# Editing a minibinder against human thymidine kinase 2

The target is human mitochondrial thymidine kinase 2: VQRRAWPPDKEQEKEKKSVICVEGNIASGKTTCLEFFSNATDVEVLTEPVSKWRNVRGHNPLGLMYHDASRWGLTLQTYVQLTMLDRHTRPQVSSVRLMERSIHSARYIFVENLYRSGKMPEVDYVVLSEWFDWILRNMDVSVDLIVYLRTNPETCYQRLKKRCREEEKVIPLEYLEAIHHLHEEWLIKGSLFPMAAPVLVIEADHHMERMLELFEQNRDRILTPENRKHCP

The starting binder has 65 residues: DDDDEEITDEMVREFLASLDGTVEEMMFEGGMAHESGYMSPRRYKRYMRYLERMERAIAEYRRRQ

This is the structural model for those sequences.
């Protein structure tokens, strides 16, 4: 009698590694999510490398973009793509890499927002898009799961307002709405840009205690091989 | 221009206890909001001054731990 057949290449599953990206608006809970799972066995966490965007061998392309986006937006976004590409492609020791955002959101959310707002010249947008497409075809930027912390823009606004105590020191709701719209088009509707991976949607309009419960409830779906389809 | 009040340890603890938004992330997103036309230059300047002061306050607070 034949024992239960073992699928071909099951041996590779012992070494399989996964890349998980946590996406969402500012103040949607991404930092809390990353911190929650940072204590898990064999998980490495990569946060967004904003400090690198402020200092490139002594130059500050983020600051330059803030003063003149039409002149310096391409400069910044090219470097953003490079630093995010590095995070996707650097050697992985841990079985799970949990990244704050991705090269995909850099293009689909932030470059897209600059273009739609009229702040990025069309030629720059086209060149960045061609570069992004080349990266997708030629580099391994694969993602095994996107965790979308789906949060109402008003919730994000109130979380930020609580931190800052003064309305003038809070990111405007209208910006949060614009960024939310782009996330919804990409990760819920999926009609404009490809979803780079399966999307796990976590409704994230809850207080801290409930959010931590939701992260725990989804731990296995996020961190274990059963939540990732792997074809050896 | 509002003179900024002193950033207290309580304010730092409250900032650090929130669900999301590191100082660096808030600086990045504020810059994006400004460049996308959602913040006036004056509002943006005050926003960035606050975050720079908070960044220094957090560093000082952590040094005393």
């Amino acid at each position: 009698v034949q024992r239960r057949a073992w699928p071909p290449d099951k041996e590779q599953e012992k070494e399989k590694k996964s890349v998980i990206c946590v996406e969402g608006n500012i103040a949607s809970g991404k930092t809390t999510c990353l911190e929650f799972f940072s204590n898990a066995t064999d998980v490495e966490v990569l946060t967004e490398p904003v400090s690198k965007w402020r200092n490139v061998r002594g130059h500050n392309p983020l600051g330059l973009m803030y003063h003149d986006a039409s002149r310096w937006g391409l400069t910044l976004q090219t470097y953003v793509q490079l630093t995010m590409l590095d995070r996707h492609t650097r050697p992985q020791v841990s079985s799970v890499r949990l990244m704050e955002r991705s090269i995909h959101s850099a293009r689909y959310i932030f470059v897209e927002n600059l273009y739609r707002s009229g702040k990025m010249p069309e030629v720059d947008y086209v060149v960045l898009s061609e570069w992004f497409d080349w990266i997708l075809r030629n580099m391994d930027v694969s993602v095994d799961l996107i965790v979308y912390l789906r949060t109402n823009p008003e919730t994000c606004y109130q979380r930020l307002k609580k931190r800052c105590r003064e309305e003038e020191k809070v990111i405007p709701l209208e910006y949060l709405e614009a960024i939310h719209h782009l996330h919804e088009e990409w990760l819920i509707k999926g009609s404009l840009f490809p979803m780079a991976a399966p999307v796990l949607v976590i409704e994230a309009d809850h207080h801290m205690e409930r959010m931590l419960e939701l992260f725990e409830q989804n731990r296995d779906r996020i961190l274990t091989p059963e939540n990732r389809k792997h074809c050896p | 221009d509002d003179d900024d009040e002193e950033i207290t340890d309580e304010m730092v603890r409250e900032f650090l206890a929130s669900l999301d938004g590191t100082v660096e992330e808030m600086m990045f997103e504020g810059g994006m909001a400004h460049e996308s036309g959602y913040m006036s230059p004056r509002r943006y300047k005050r926003y960035m001054r606050y975050l720079e002061r908070m960044e220094r306050a957090i560093a000082e607070y952590r040094r005393r731990q």

The site includes the target's Ile26–Thr32 segment, a largely nonpolar surface around Met65, Tyr66, Phe110, Leu114 and Tyr175, and a charged stretch from Arg159 to Lys169. The binder meets it mainly with its second and third helices and neighboring loops. All structures and binding effects described here are computed, not measured.

## Variant 1: F15Q, F28D, Y44W

Q: What happens when F15Q, F28D and Y44W replace three aromatic side chains?

A: Predicted affinity stays about the same, and the start remains the running best. Binder Asp28 keeps target Val50 but loses the ring's packing against Trp53, Leu62 and Phe110, and approaches the like-charged Glu48. Binder Gln15 and Trp44 still touch target Arg163 and Tyr66, respectively. The contacts do not explain why the lost packing costs so little.

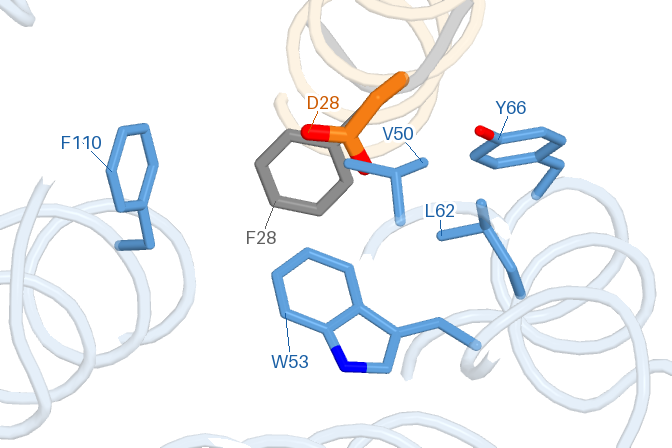
F28D, with the old side chain gray, the new one orange, and target residues including Val50, Trp53 and Phe110 blue. Each close-up shows one of several predicted models, with close polar atoms joined by dashes; the text counts only contacts that most of the models share.

## Variant 2: F28I, M39Y, Y50F

Q: How does the combination of F28I, M39Y and Y50F fare?

A: It is a far poorer predicted binder and is dropped. Besides the packing of binder Phe28, the edits put at risk that of Met39 against target Ile171 and Pro172, and they remove the Tyr50 hydroxyl, the likely donor to target Arg163's backbone. The variant cannot be placed reliably, so its contacts are unknown, and no single edit can be blamed.

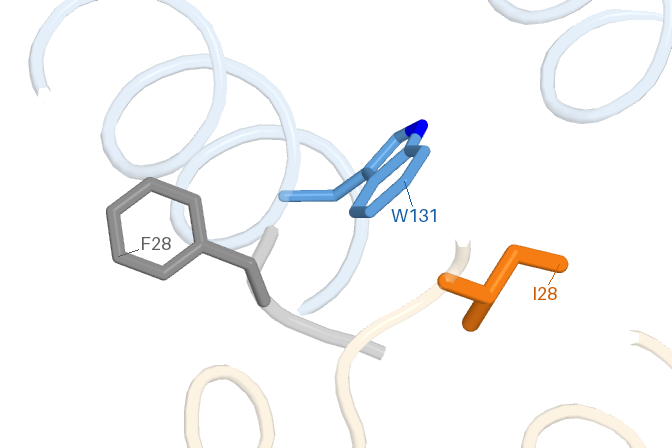
F28I with target Trp131, the old binder laid onto the new pose.

## Variant 3: D4Q

Q: What does D4Q do by removing a charge near the binder's N-terminus?

A: The prediction hardly moves, so Asp4 stays. Neither side chain makes a lasting target contact from this loop, which probably explains the indifference.

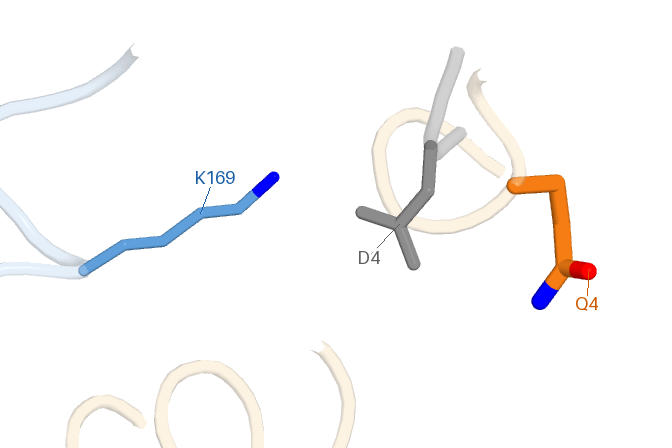
D4Q with target Lys169.

## Variant 4: D20L, G21D, M27L

Q: What follows from D20L and G21D in a loop, plus M27L in the second helix?

A: Predicted affinity falls sharply, and the edits are discarded. Binder Asp20 originally hydrogen-bonds to the target backbone from Ala27 to Thr31 and pairs with Lys30, which leucine's side chain cannot do. Binder Gly21 bonds through its backbone to target Arg163, while binder Met27 only grazes the site. Losing the carboxylate is a plausible cause, but it is not tested alone, and the new pose is uncertain.

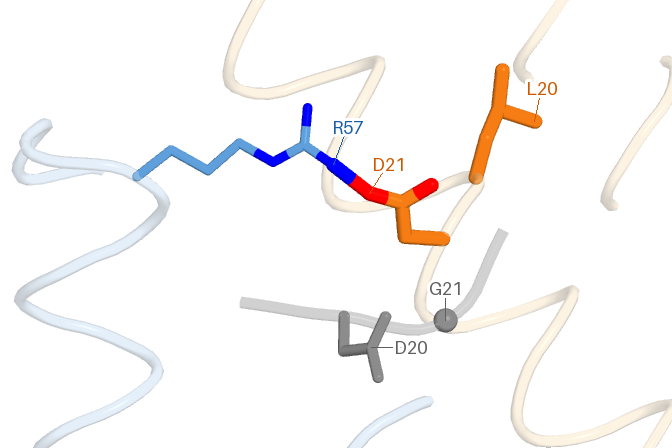
D20L and G21D with target Arg57, the old binder laid onto the new pose.

## Variant 5: Y38F

Q: Does it matter when Y38F removes a hydroxyl from a binder loop?

A: Yes, this is a better predicted binder and becomes the running best. Both rings rest against target Glu174 and Tyr175, so the hydroxyl appears unnecessary. Elsewhere, binder Glu35 gains packing with target Leu114, while binder Glu25 loses its salt bridge to Arg101. These shifts offer no clear explanation.

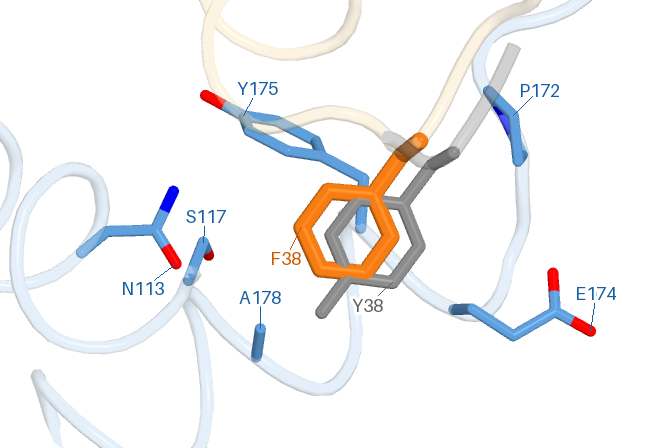
Y38F with target residues including Glu174 and Tyr175.

## Variant 6: K45R

Q: How does K45R, exchanging positive side chains in the third helix, compare?

A: It brings a predicted loss, so Lys45 stays. The binder's lysine lies against target Tyr66, whereas arginine finds no stable partner, and neighboring Tyr44 also loses that contact. Reduced packing around target Tyr66 may be responsible.

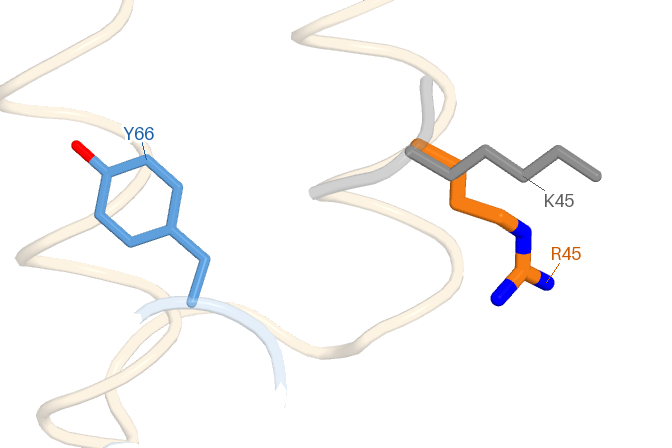
K45R with target Tyr66.

## Variant 7: S36L

Q: What if S36L makes a small polar residue in the second helix larger and nonpolar?

A: Predicted affinity falls, and the edit is set aside. Binder Ser36 hydrogen-bonds to target Asn113, while leucine instead touches Leu114, Lys119 and Tyr175. The added packing apparently fails to repay the lost bond and other lost contacts, including binder Met32 against target Phe110.

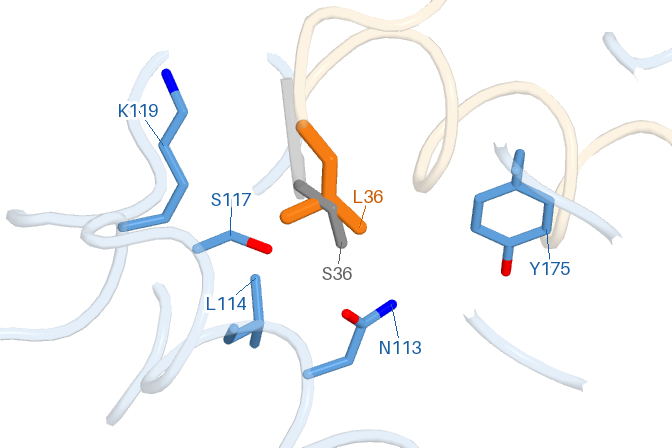
S36L with target residues including Asn113, Leu114 and Tyr175.

## Variant 8: F15Y, S36Y, E55Y

Q: What comes of introducing tyrosines through F15Y, S36Y and E55Y?

A: Predicted binding is essentially unchanged, and the running best stands. Binder Tyr36 hydrogen-bonds to the backbone of target Phe110 and contacts Asn113, Leu114, Ser117 and Tyr175. Binder Tyr15 keeps hold of target Arg163, but Tyr55 gives up the salt bridge to target Arg54. Position 36 may prefer a side chain able to hydrogen-bond, though the accompanying edits blur the comparison.

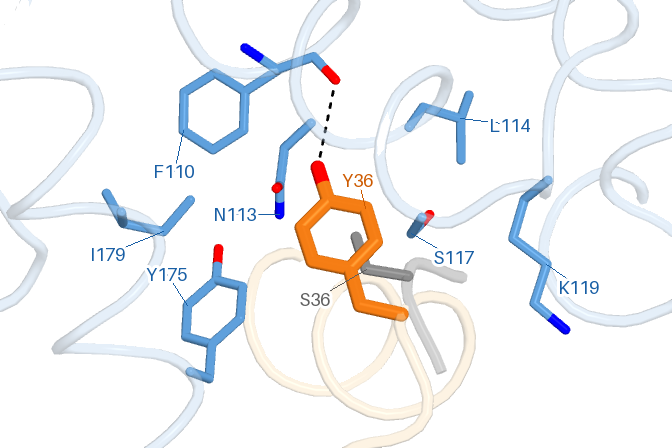
S36Y with target residues including Phe110, Asn113 and Tyr175.

## Variant 9: K45V

Q: How does the short, branched side chain of K45V perform?

A: This is probably a poorer predicted binder, and it is not kept. Like arginine, binder Val45 lacks lysine's contact with target Tyr66, perhaps here because it cannot reach.

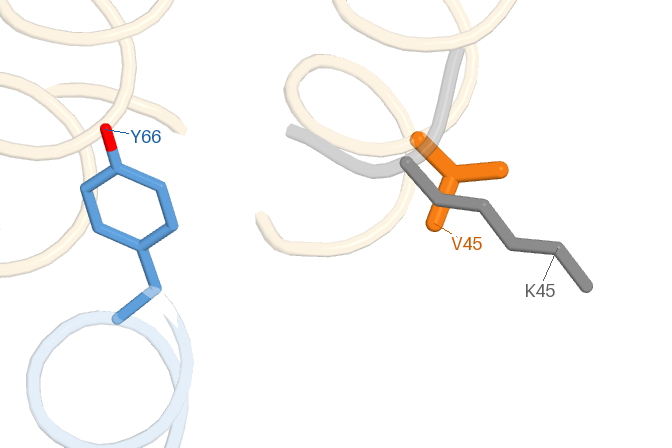
K45V with target Tyr66.

## Variant 10: L19G, F38Y, K45R

Q: What happens when L19G accompanies the reversal F38Y and another try of K45R?

A: Predicted affinity rises, and all three edits enter the running best. Binder Leu19 had leaned on target Thr32 and Met208, whereas Gly19 hydrogen-bonds to Thr32 through its backbone. Binder Tyr38 keeps the same partners as phenylalanine, and Arg45 again has none that persist. Since earlier comparisons favor Phe38 and Lys45, glycine's flexibility is a tempting explanation, but no variant isolates L19G.

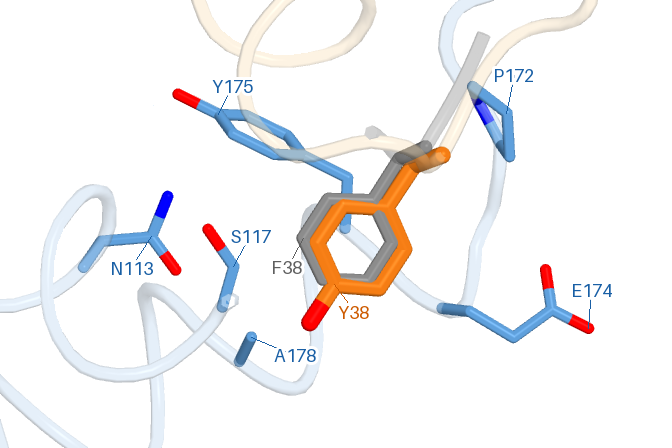
F38Y with target residues including Glu174 and Tyr175.

## Variant 11: E35M

Q: What is the effect of E35M, which removes a charge from the second helix?

A: A slight predicted gain makes this the running best. Binder Glu35 had touched target Met65, Tyr66 and Ala69, bonding to the Ala69 backbone. Methionine keeps target Met65 and reaches Gly73, Leu76 and Leu114. These nonpolar surroundings plausibly suit it better than they suit a carboxylate.

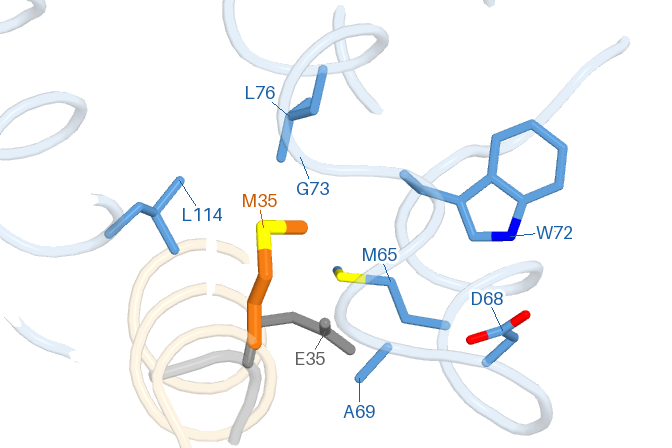
E35M with target residues including Met65, Gly73, Leu76 and Leu114.

## Variant 12: E29D

Q: Does shortening an acidic side chain with E29D change anything?

A: Predicted affinity holds roughly level, and Glu29 stays. The binder's glutamate forms a salt bridge with target Arg101, hydrogen-bonds to Tyr175 and packs against several neighbors. Aspartate retains only target Ile26, so the contacts leave this tolerance unexplained.

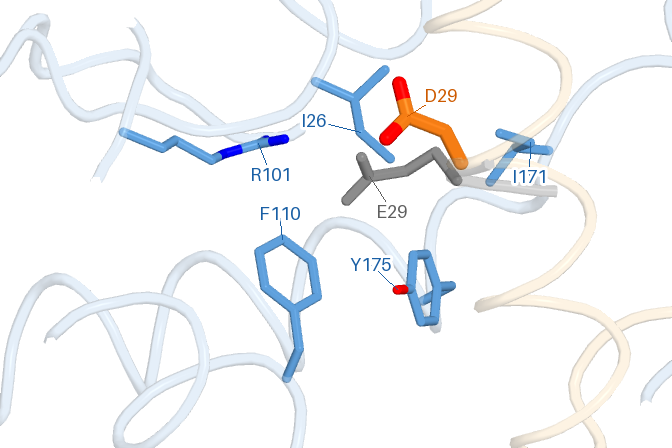
E29D with target residues including Ile26, Arg101 and Tyr175.

## Variant 13: G21A

Q: What does the added methyl group of G21A do?

A: It makes little predicted difference and is not carried forward. Binder Ala21 keeps the backbone bond to target Arg163, loses the one to Thr31 and touches Ile26. These changes may offset each other.

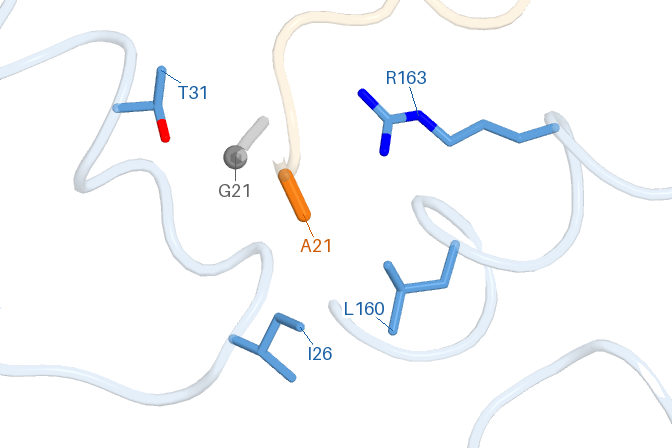
G21A with target Ile26, Thr31, Leu160 and Arg163.

## Variant 14: H34M, M39V, R43Y

Q: How do H34M, M39V and R43Y fare together?

A: The result is a comparable predicted binder, leaving the running best in place. Binder Met34 still touches target Met65 and Ala69, though without histidine's hydrogen bond, and Val39 keeps target Pro172 but loses Ile171. Binder Tyr43, like arginine, bonds to the target backbone around Val170. Broadly preserved contacts may explain the tie.

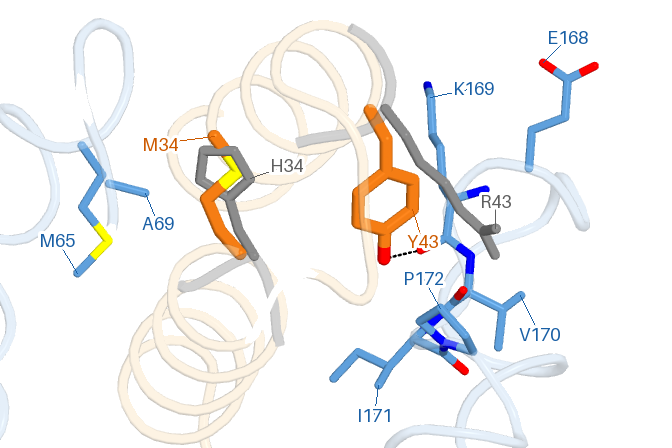
R43Y and H34M with target Met65, Ala69 and Glu168 through Pro172.

## The overall best design

Variant 11 is the overall best: DDDDEEITDEMVREFLASGDGTVEEMMFEGGMAHMSGYMSPRRYRRYMRYLERMERAIAEYRRRQ

It differs from the start by L19G, E35M and K45R, and is a far better predicted binder, with a confidently modelled interface.

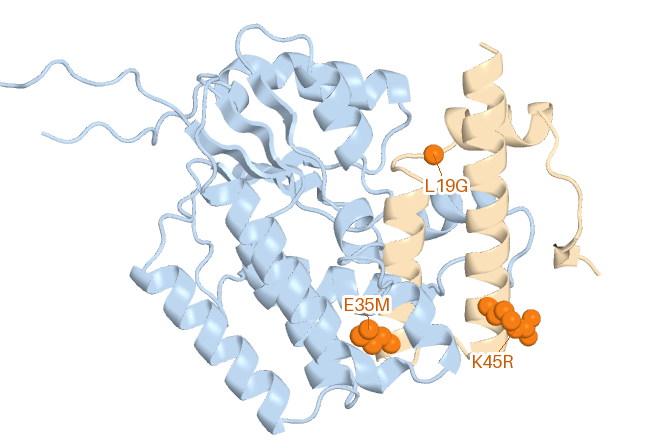
The final complex, with the target pale blue, the binder pale orange, and side chains that differ from the start as orange spheres.

## What this target wants from a binder

The predictions favor a binder loop with Gly19, Asp20 and a small residue at 21 against the target's Ile26–Thr32 segment, although the evidence for 19 and 20 comes from combined edits. In the second helix, they lean toward nonpolar Met35 and a hydrogen-bonding residue at 36. Binder Met26, Met32 and an aromatic ring at 38 supply further modelled packing, with phenylalanine preferred at 38 when compared alone. Binder Arg43, Arg46 and Tyr50 engage the target's charged stretch.

The predictions argue against leucine at 36, against arginine or probably valine as a lone edit at 45, and most strongly against the combinations D20L, G21D, M27L and F28I, M39Y, Y50F. Binder positions 28 and 29 sit in the interface, yet each accepts aspartate in a variant with little predicted change, so close contact alone does not show that a side chain is essential.